The target is a DED domain-containing protein from Bacilli: MANLKRNMIELVTDVKEGELVTKKYLTPPFIPLTVVYTAIDLISEIEKENKASEKDLIDKLIDFVAKDLYKEQFSKDELINGLHAPDAIGVLQAQIMFIAQGQQSDETKKFLEKKN

The starting binder is a nanobody of 124 residues: QVQLVESGGGLVQAGDSLRVSCAGSGFTFEAVALGWFRQAPGKEREFVASINFFRKTKYADSVRGRFTISRDNAESMMYLQMNSLKPEDTAVYYCAADLFMFRISTRPEHYNYWGQGTQVTVSS

Folding the sequences together gives this model.
Amino acid sequence: MANLKRNMIELVTDVKEGELVTKKYLTPPFIPLTVVYTAIDLISEIEKENKASEKDLIDKLIDFVAKDLYKEQFSKDELINGLHAPDAIGVLQAQIMFIAQGQQSDETKKFLEKKN
Amino acid sequence: QVQLVESGGGLVQAGDSLRVSCAGSGFTFEAVALGWFRQAPGKEREFVASINFFRKTKYADSVRGRFTISRDNAESMMYLQMNSLKPEDTAVYYCAADLFMFRISTRPEHYNYWGQGTQVTVSS
């Protein structure tokens, strides 16, 4: 039990001389089942949402990831500004998949392997 | 290069069954929601069926009970089984993908990728 399953997200914090400066965050070492219930409620809301703007759906994903999953290790603004826009929806939804189905991202697996 | 390619269309008689297929490539197939739309000549594209990541489905009232949407993520395929076909089902059938993988949408503007379509013609 000492090595509980965790997920990772990588956020851009700066661009210097055409190169990305990034920071990697791990989900908390312990995630209570209440976060799963919150994810299930969000998924159910998205399933039923036929009229919401794309912005509203993105905002809901942002709120869940920053607040509920990563426990404000970064702000909503840092998350919004740290995701490459063409990849953002996929990255955010992969975090929900981790909580809902226990699927670690390939990037997380690589990161954890380097830590021994 | 994202591609959605429909197949299996054709000419059938009223009451017949037909299965149309959609092959996806150039993206992670399981990570999208999927839909079928159809368009008859001179009409707007209309919703037929949709299926999300969890395989939850929605159907247009006109096809409920006759059509079944399914997906095979391992083969990157989506299917529409069409039973008890009617002349009113005559249309070009399009597959489409929605980047919001949990959504079960009936609205064409929610779908980011579209196939070229396959013709289904039902004679009386």
């Amino acid at each position: 039990m000492a090595n509980l399953k965790r997920n990772m997200i990588e956020l851009v914090t700066d661009v210097k001389e055409g190169e990305l400066v990034t920071k990697k965050y791990l989900t908390p070492p312990f995630i209570p089942l209440t976060v799963v219930y919150t994810a299930i409620d969000l998924i159910s809301e998205i399933e039923k949402e036929n009229k919401a703007s794309e912005k509203d759906l993105i905002d809901k994903l942002i709120d869940f990831v920053a607040k509920d999953l990563y426990k404000e290790q970064f702000s909503k603004d840092e998350l919004i500004n740290g995701l490459h826009a063409p990849d953002a929806i996929g990255v955010l939804q992969a975090q929900i998949m981790f909580i809902a189905q226990g699927q670690q991202s390939d990037e997380t697996k690589k990161f954890l392997e380097k830590k021994n | 290069q994202v591609q959605l390619v429909e197949s299996g269309g054709g000419l059938v008689q009223a009451g017949d069954s037909l299965r149309v297929s959609c092959a996806g490539s150039g993206f992670t197939f399981e990570a999208v929601a999927l839909g079928w739309f159809r368009q008859a000549p001179g009409k707007e594209r209309e919703f037929v069926a949709s299926i999300n990541f969890f395989r939850k489905t929605k159907y247009a009232d006109s096809v409920r009970g006759r059509f079944t949407i399914s997906r095979d993520n391992a083969e990157s395929m989506m299917y529409l089984q069409m039973n008890s076909l009617k002349p009113e089902d005559t249309a070009v059938y399009y597959c489409a993908a929605d980047l919001f993988m949990f959504r079960i949408s009936t609205r064409p503007e929610h779908y980011n990728y579209w196939g070229q379509g396959t013709q289904v013609t039902v004679s009386s």

The site is mostly helical. It includes the target's hydrophobic Ile43, Ile46, Leu57, Ile58, Leu61, Ile89, Ile96 and Met97, its polar Gln93, its acidic Glu47 and Glu54, and a loop from Glu49 to Ser53. The nanobody reaches it through CDR2 (here positions 52 to 56) and CDR3 (positions 99 to 112). Numbering is sequential along each chain.

All structures and binding outcomes here are computed, not measured. Each candidate is built from the best design so far, initially the starting nanobody, and compared with it. Swaps are always in the nanobody, and the residues they contact belong to the target.

We begin with phenylalanine 102 to methionine and histidine 110 to glutamate. Phe102 rests against the target's Ile43, Ile46, Gln93 and Ile96, and His110 against its Asn50. The candidate is predicted to perform about like the starting design, which we keep. The nanobody shifts, Met102 meets Leu42, Ile43 and Ile96, and Glu110 only grazes Ala52. New contacts elsewhere may offset the losses.

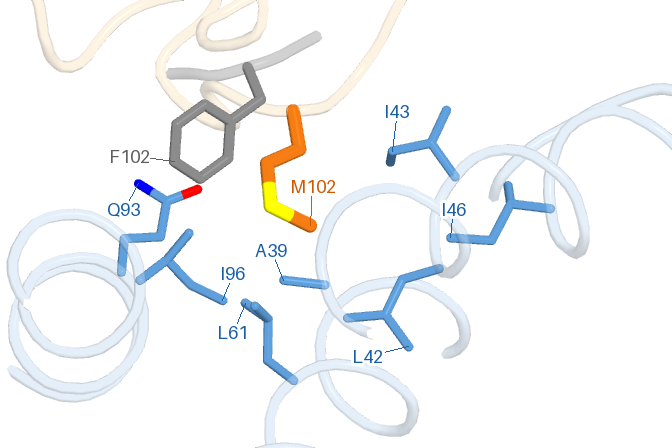
Phenylalanine 102 to methionine near target Leu42, Ile43 and Ile96, with the old side chain gray, the new one orange and target residues blue. These views use one predicted model apiece and draw its polar contacts as dashes; the description keeps to bonds found in a majority of the models.

Next come phenylalanine 102 to leucine, in that same hydrophobic patch, and isoleucine 104, which lies against Glu47, to arginine. The model suggests lower affinity. Leu102 reaches Ile43, Ile46 and Met97 but loses Gln93 and Ile96, so it probably fills the patch less well. Arg104 hardly meets Glu47 despite their opposite charges.

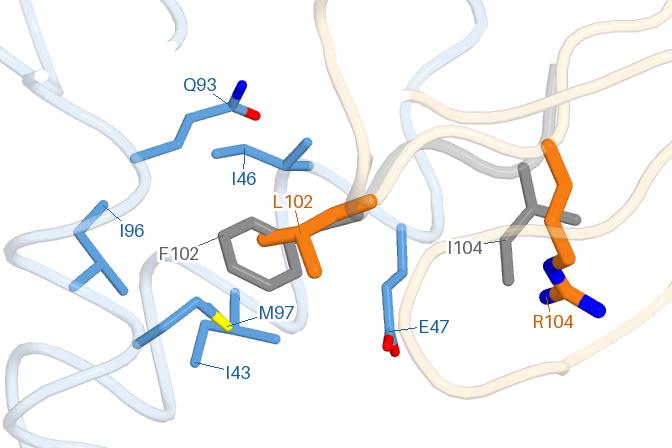
Phenylalanine 102 to leucine and isoleucine 104 to arginine, with target Ile43, Ile46, Glu47 and Met97.

Consider methionine 101 to arginine and threonine 106 to arginine. Met101 contacts Met97 and Gln93, hydrogen-bonding to the latter through its backbone, while Thr106 hydrogen-bonds to Asn50. Prediction places this candidate far below the best design so far, with no reliable placement on the target. A charge beside Met97 may be costly, but the swaps cannot be separated.

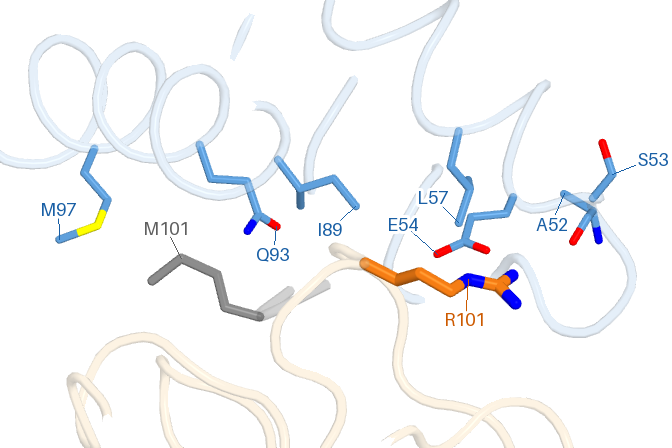
Methionine 101 to arginine, overlaid on the earlier pose near target Gln93 and Met97.

Now take asparagine 52 to leucine, lysine 56 to asparagine and phenylalanine 102 to leucine. Asn52 hydrogen-bonds to Glu47, Lys56 forms a salt bridge with it, and Phe102 occupies the patch. The predicted hold is far looser, and the binding geometry is uncertain. Removing both polar partners of Glu47 plausibly compounds the loss of the ring.

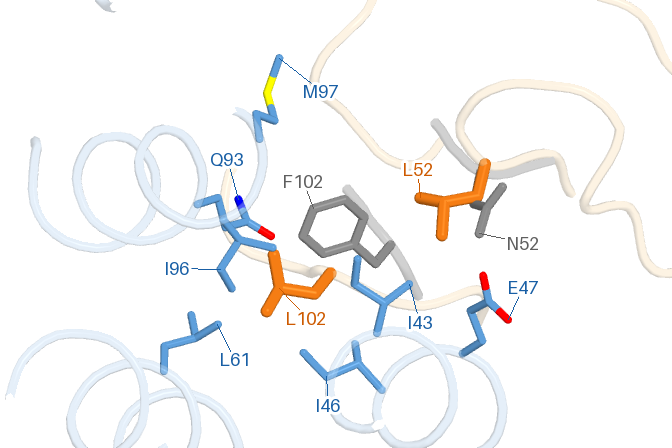
Phenylalanine 102 to leucine and asparagine 52 to leucine, overlaid on the earlier pose near target Ile43, Ile46 and Glu47.

Another candidate combines phenylalanine 102 to proline, isoleucine 104 to aspartate and arginine 107 to glycine. The old residues touch the patch, Glu47 and Asn50, respectively. The modelled complex is much weaker, with no dependable structure. Proline constrains the backbone, glycine loosens it, and aspartate may repel Glu47.

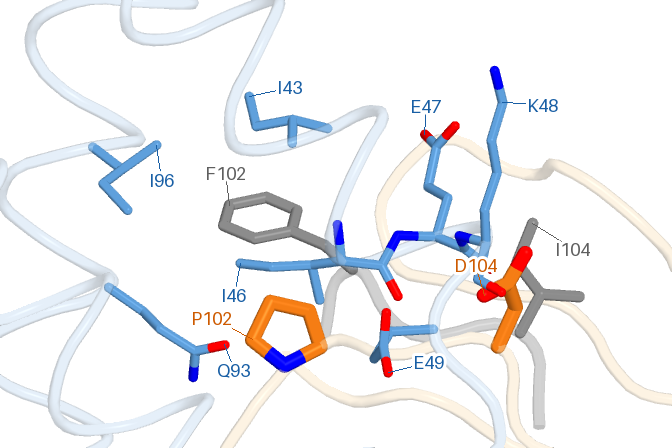
Phenylalanine 102 to proline and isoleucine 104 to aspartate, overlaid on the earlier pose near target Ile43, Ile46 and Glu47.

Phenylalanine 102 to tyrosine comes with isoleucine 104 to aspartate and threonine 106 to isoleucine, again involving the patch, Glu47 and Asn50. This binder is predicted to underperform by a wide margin, and its position is unresolved. Acid beside acid is again a suspect, as is the loss of the threonine's hydroxyl.

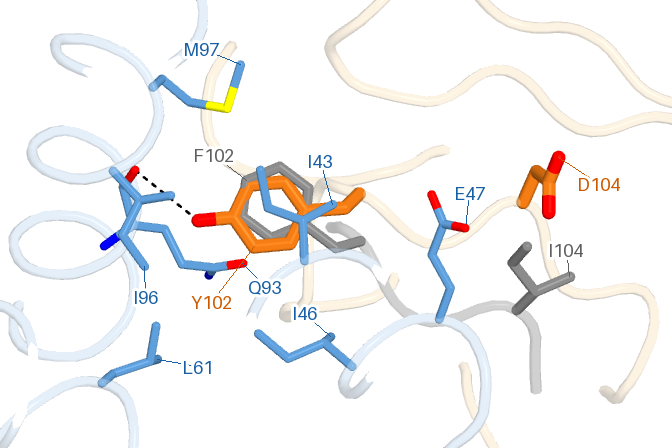
Phenylalanine 102 to tyrosine and isoleucine 104 to aspartate, with target Ile43, Glu47 and Ile96.

We turn to asparagine 52 to arginine, phenylalanine 102 to leucine and serine 105 to arginine. Asn52 and Ser105 hydrogen-bond to Glu47 and Asn50, respectively, on either side of Phe102 in the sequence. The model suggests much lower affinity and settles on no convincing arrangement. Long arginines may crowd places that suit short side chains.

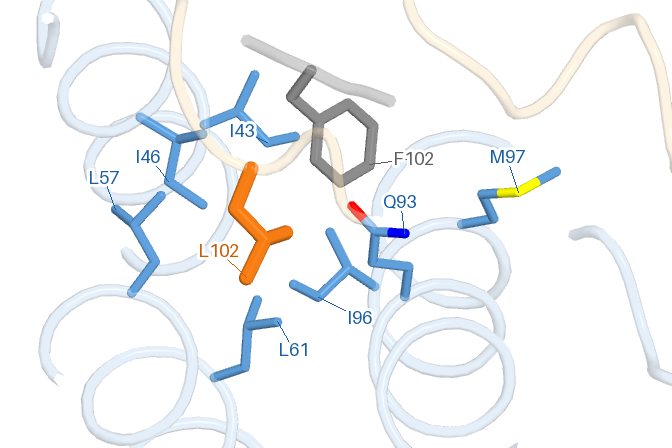
Phenylalanine 102 to leucine, overlaid on the earlier pose near target Ile43, Ile46 and Ile96.

Next are phenylalanine 102 to tyrosine, isoleucine 104 to leucine and serine 105 to valine, whose old side chains meet the patch, Glu47 and Asn50. The candidate is computed to fall below the best design so far. Tyr102 retains Ile43, Ile46 and Ile96, but Leu104 and Val105 make no lasting contact. The nanobody's Arg107 and His110 also leave Asn50, and a new salt bridge from its Arg103 to Glu54 apparently cannot compensate.

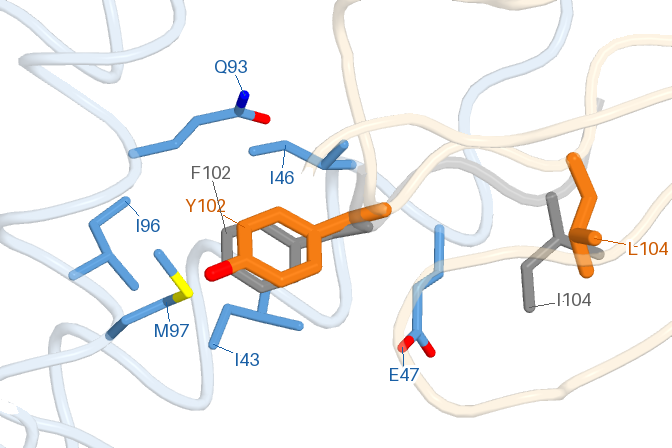
Phenylalanine 102 to tyrosine and isoleucine 104 to leucine, with target Ile43, Ile46, Glu47 and Ile96.

Take phenylalanine 102, in the patch, to glycine and arginine 107, beside Asn50, to tyrosine. The predicted hold is looser, and the model cannot place the nanobody with confidence. Glycine has no side chain, so it would presumably leave the patch uncovered.

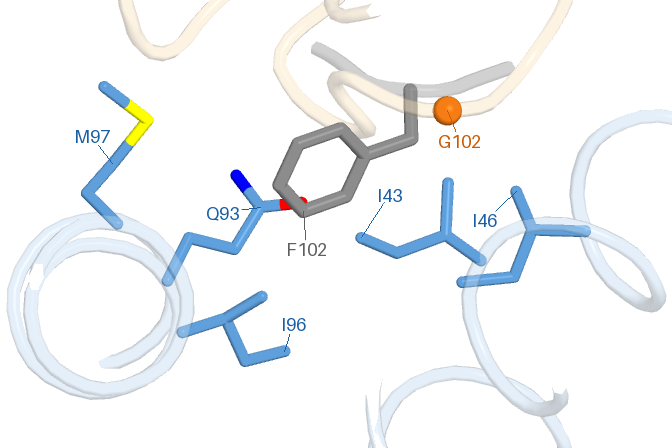
Phenylalanine 102 to glycine, with target Ile43, Ile46 and Ile96.

Now we have lysine 56 to arginine, phenylalanine 100 to methionine and histidine 110 to arginine. Lys56 pairs with Glu47, and His110 touches Asn50. Phe100 lies in a second patch, against Glu54, Leu57, Ile58, Leu61 and Ile89. The modelled complex is tighter, and this becomes the best design so far, carrying all three swaps forward.

Arg56 keeps the salt bridge, and Met100 contacts Leu57 and Leu61. Arg110 hydrogen-bonds to the backbone of Asn50 and Ala52 and forms a salt bridge with Glu54, as the nanobody's Arg103 now does too. Arginine suits such a spot, since its charged tip can serve both carbonyls and carboxylates. This network is a likely source of the gain, though no swap is isolated.

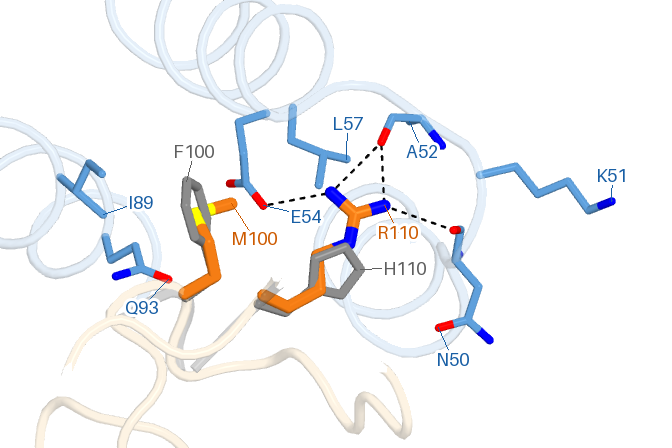
Phenylalanine 100 to methionine and histidine 110 to arginine, with target Asn50, Ala52, Glu54 and Leu57.

On this base come phenylalanine 102 to alanine and arginine 110 to tyrosine. Phe102 now also touches Met97, and Arg110 holds the target's loop and Glu54. The binder is predicted to underperform badly, with no trustworthy pose. It probably gives up hydrophobic burial and charge pairing at once.

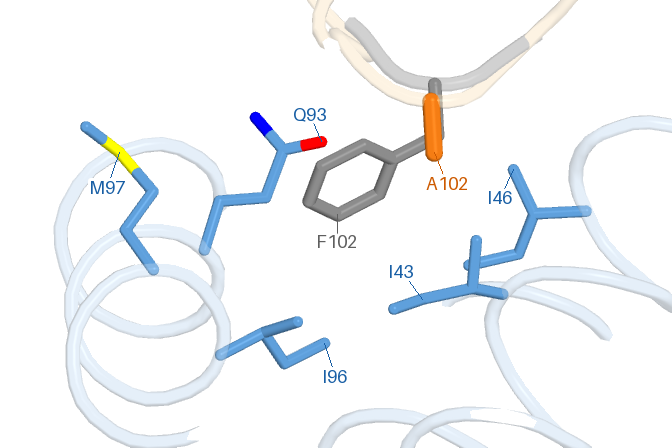
Phenylalanine 102 to alanine, with target Ile43, Ile46, Ile96 and Met97.

Methionine 100 to phenylalanine is paired with methionine 101 to proline. Met100 touches Leu57 and Leu61, and Met101 touches Gln93 and Met97. The model suggests far lower affinity and leaves the geometry unsettled. The starting design accommodates Phe100, so suspicion falls on proline, which lacks a backbone NH and could disrupt the hydrogen bonding to Gln93.

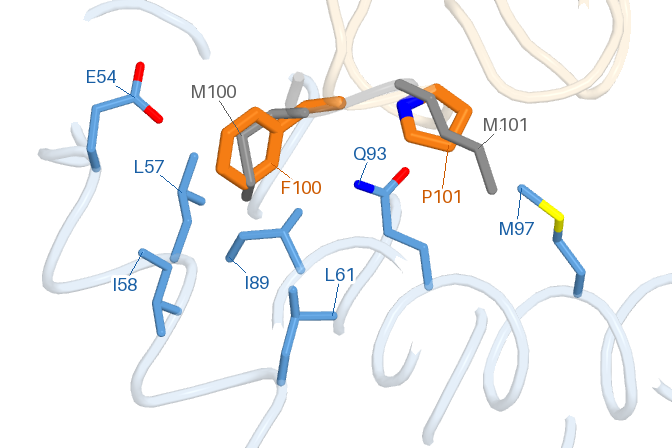
Methionine 100 to phenylalanine and methionine 101 to proline, with target Leu57, Leu61, Gln93 and Met97.

Consider leucine 99 to isoleucine and serine 105 to asparagine. Leu99 bonds to Gln93 through its backbone, and Ser105 now only brushes Asn50. Prediction puts the candidate below the best design so far. Ile99 keeps the bond, Asn105 grazes Glu49, and a few contacts appear elsewhere, so the contacts do not explain the decline.

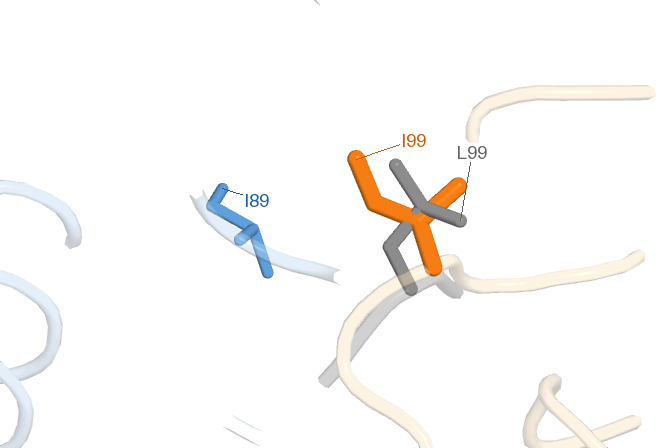
Leucine 99 to isoleucine, with target Ile89.

Next are phenylalanine 54 to arginine, leucine 99 to histidine and arginine 103 to tryptophan. Phe54 touches Ile43 and Met97, Leu99 bonds to Gln93, and Arg103 pairs with Glu54. The computed hold is looser. Yet Arg54 forms a salt bridge with Glu47, His99 hydrogen-bonds to Glu54, and Trp103 lies along Ser53, Glu54 and Leu57. These gains may be outweighed by losing the salt bridge at 103, the bond from Arg110 to Asn50 and the contact of Met100 with Leu61.

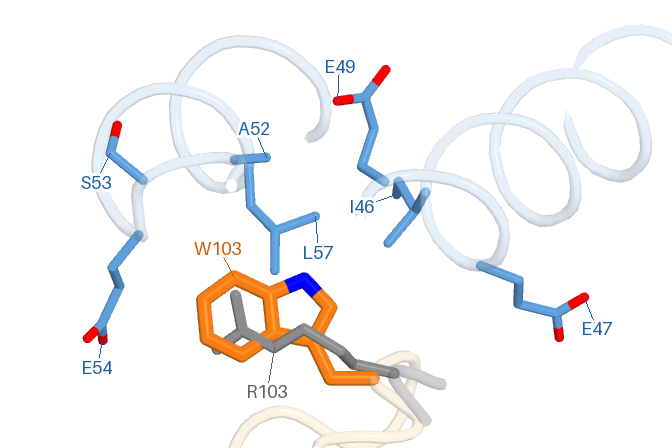
Arginine 103 to tryptophan, with target Ser53, Glu54 and Leu57.

Now take phenylalanine 102 to tryptophan and serine 105 to alanine. Phe102 contacts Ile43, Ile46, Gln93, Ile96 and Met97, while Ser105 skims Asn50. The predicted complex is tighter, and both swaps pass into a new best design so far. Trp102 meets the same residues, and Ala105 has no persistent contact. The larger ring probably covers the patch more fully, although alanine may contribute by shaping CDR3.

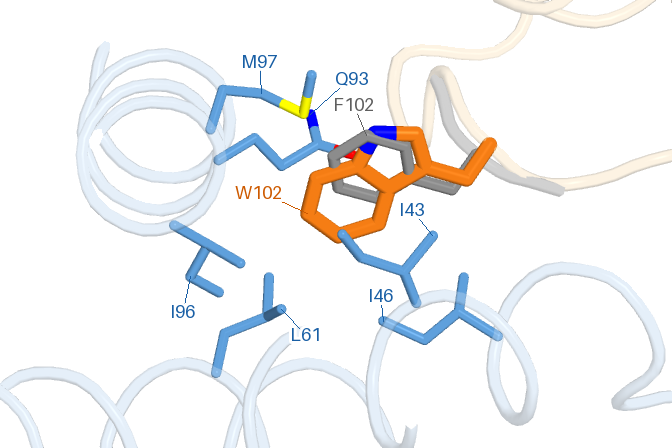
Phenylalanine 102 to tryptophan, with target Ile43, Ile46, Gln93, Ile96 and Met97.

We move to phenylalanine 54 to leucine, isoleucine 104 to leucine and asparagine 112 to aspartate. Phe54 touches Ile43, Ile104 rests on Glu47 with a hydrogen bond between their backbones, and Asn112 has no stable contact. The binder is predicted to underperform heavily. Leu104 keeps its contacts, but Leu54 leaves Ile43 and just reaches the target's Gln101, while Trp102 loses Ile46. Poorer hydrophobic cover may be responsible, or the added negative charge near an acidic site.

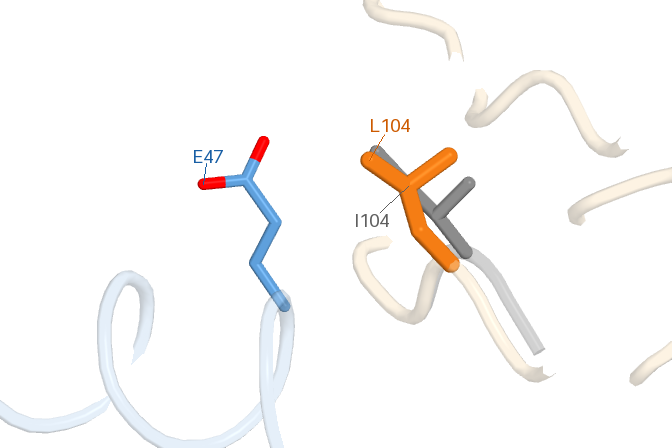
Isoleucine 104 to leucine, with target Glu47.

Another candidate carries leucine 99 to arginine, isoleucine 104 to leucine and threonine 106 to arginine. Leu99 bonds to Gln93, Ile104 holds Glu47, and Thr106 no longer contacts the target consistently. The model suggests that affinity stays about where it was, so these swaps are not kept. The backbone bonds survive, Arg99 adds Ile89, and Arg106 brushes Glu49. Leu104 and Arg106 thus seem tolerable here, which points toward their companion swaps in the earlier declines.

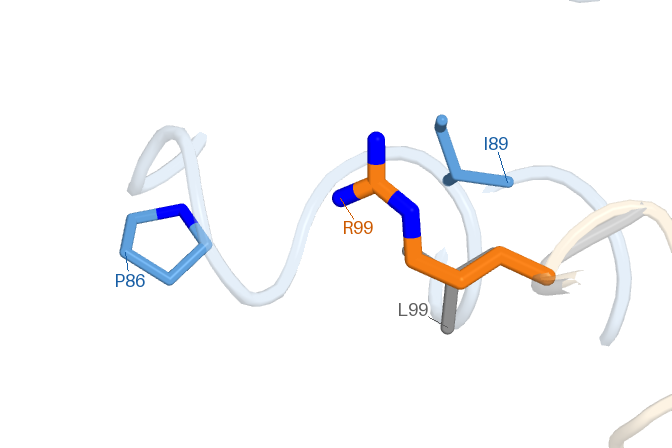
Leucine 99 to arginine, with target Pro86 and Ile89.

Consider methionine 100 to tyrosine, tryptophan 102 to valine and arginine 103 to serine. Met100 now contacts Leu57, Ile58, Leu61 and Ile89, Trp102 covers the first patch, and Arg103 pairs with Glu54. The candidate is computed to fall far below the best design so far. The nanobody moves, Tyr100 loses Ile58 and Leu61, and Val102 touches only Leu57. Both salt bridges to Glu54 vanish, as do the bonds to Asn50. Valine is probably too small to anchor CDR3, and serine cannot supply the charge.

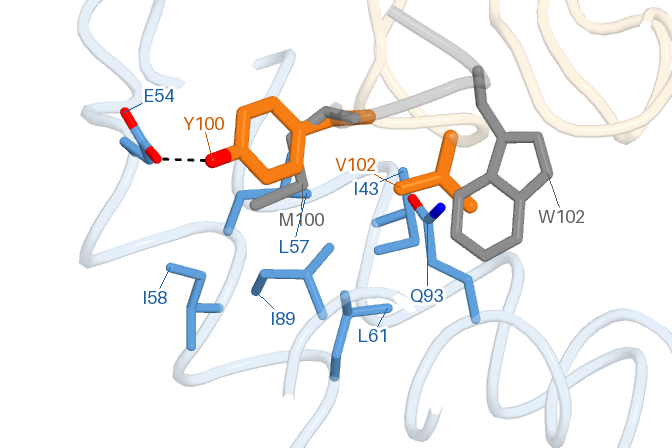
Methionine 100 to tyrosine and tryptophan 102 to valine, with target Ile43, Glu54, Leu57 and Ile89.

Take arginine 56 to asparagine, leucine 99 to valine and arginine 110 to asparagine. The arginines pair with Glu47 and Glu54, respectively, and Leu99 bonds to Gln93. The predicted hold is far looser, with no credible placement. Asparagine is short and neutral, so the loss of both salt bridges is a likely cause.

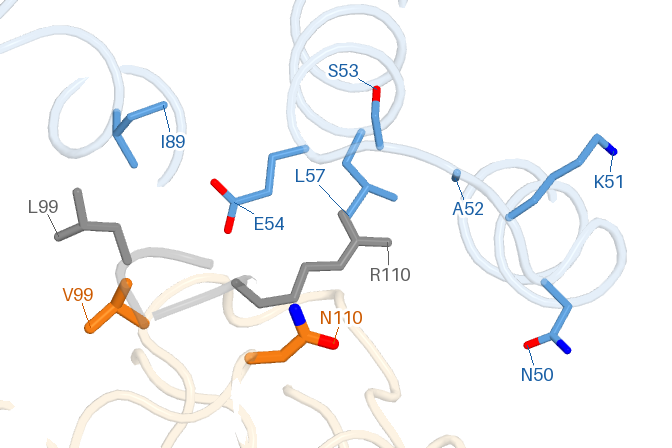
Arginine 110 to asparagine and leucine 99 to valine, with target Asn50, Ala52, Glu54 and Ile89.

The best design overall carries Arg56, Met100, Trp102, Ala105 and Arg110. It is predicted to bind far better than the start, with moderate confidence in its interface.

Its sequence is: QVQLVESGGGLVQAGDSLRVSCAGSGFTFEAVALGWFRQAPGKEREFVASINFFRRTKYADSVRGRFTISRDNAESMMYLQMNSLKPEDTAVYYCAADLMMWRIATRPERYNYWGQGTQVTVSS

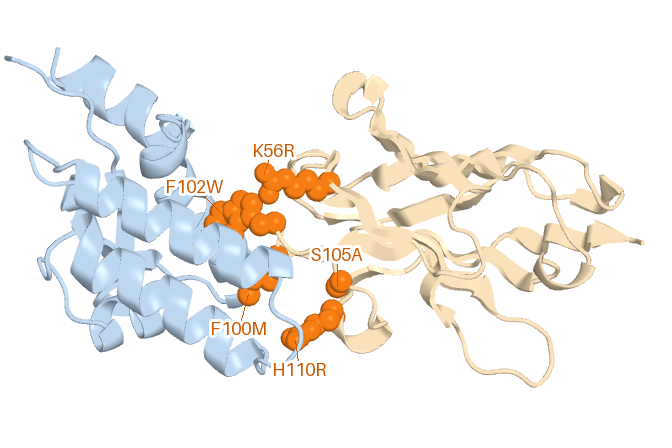
The final complex, with the target pale blue, the nanobody pale orange and side chains that differ from the start as orange spheres.

The predictions favor a hydrophobic center with positive charges around it, though swaps made in groups leave individual credit uncertain. Nanobody position 102 wants a large nonpolar side chain, preferably tryptophan, over the target's Ile43, Ile46, Ile96 and Met97. Met100 covers the neighboring Leu57 patch, while Met101, Phe53 and Phe54 add cover at Met97 and Ile43. Arginine at 56 pairs with the target's Glu47, and arginines at 103 and 110 with its Glu54, while those at 107 and 110 hold its loop backbone.

The predictions also favor keeping the backbone bonds from positions 99 and 101 to Gln93 and from 104 to Glu47, and a small residue at 105. They argue against small side chains at 102, proline at 101 or 102, aspartate at 104, replacing the ring at 54, and removing the positive charges that face the target's glutamates.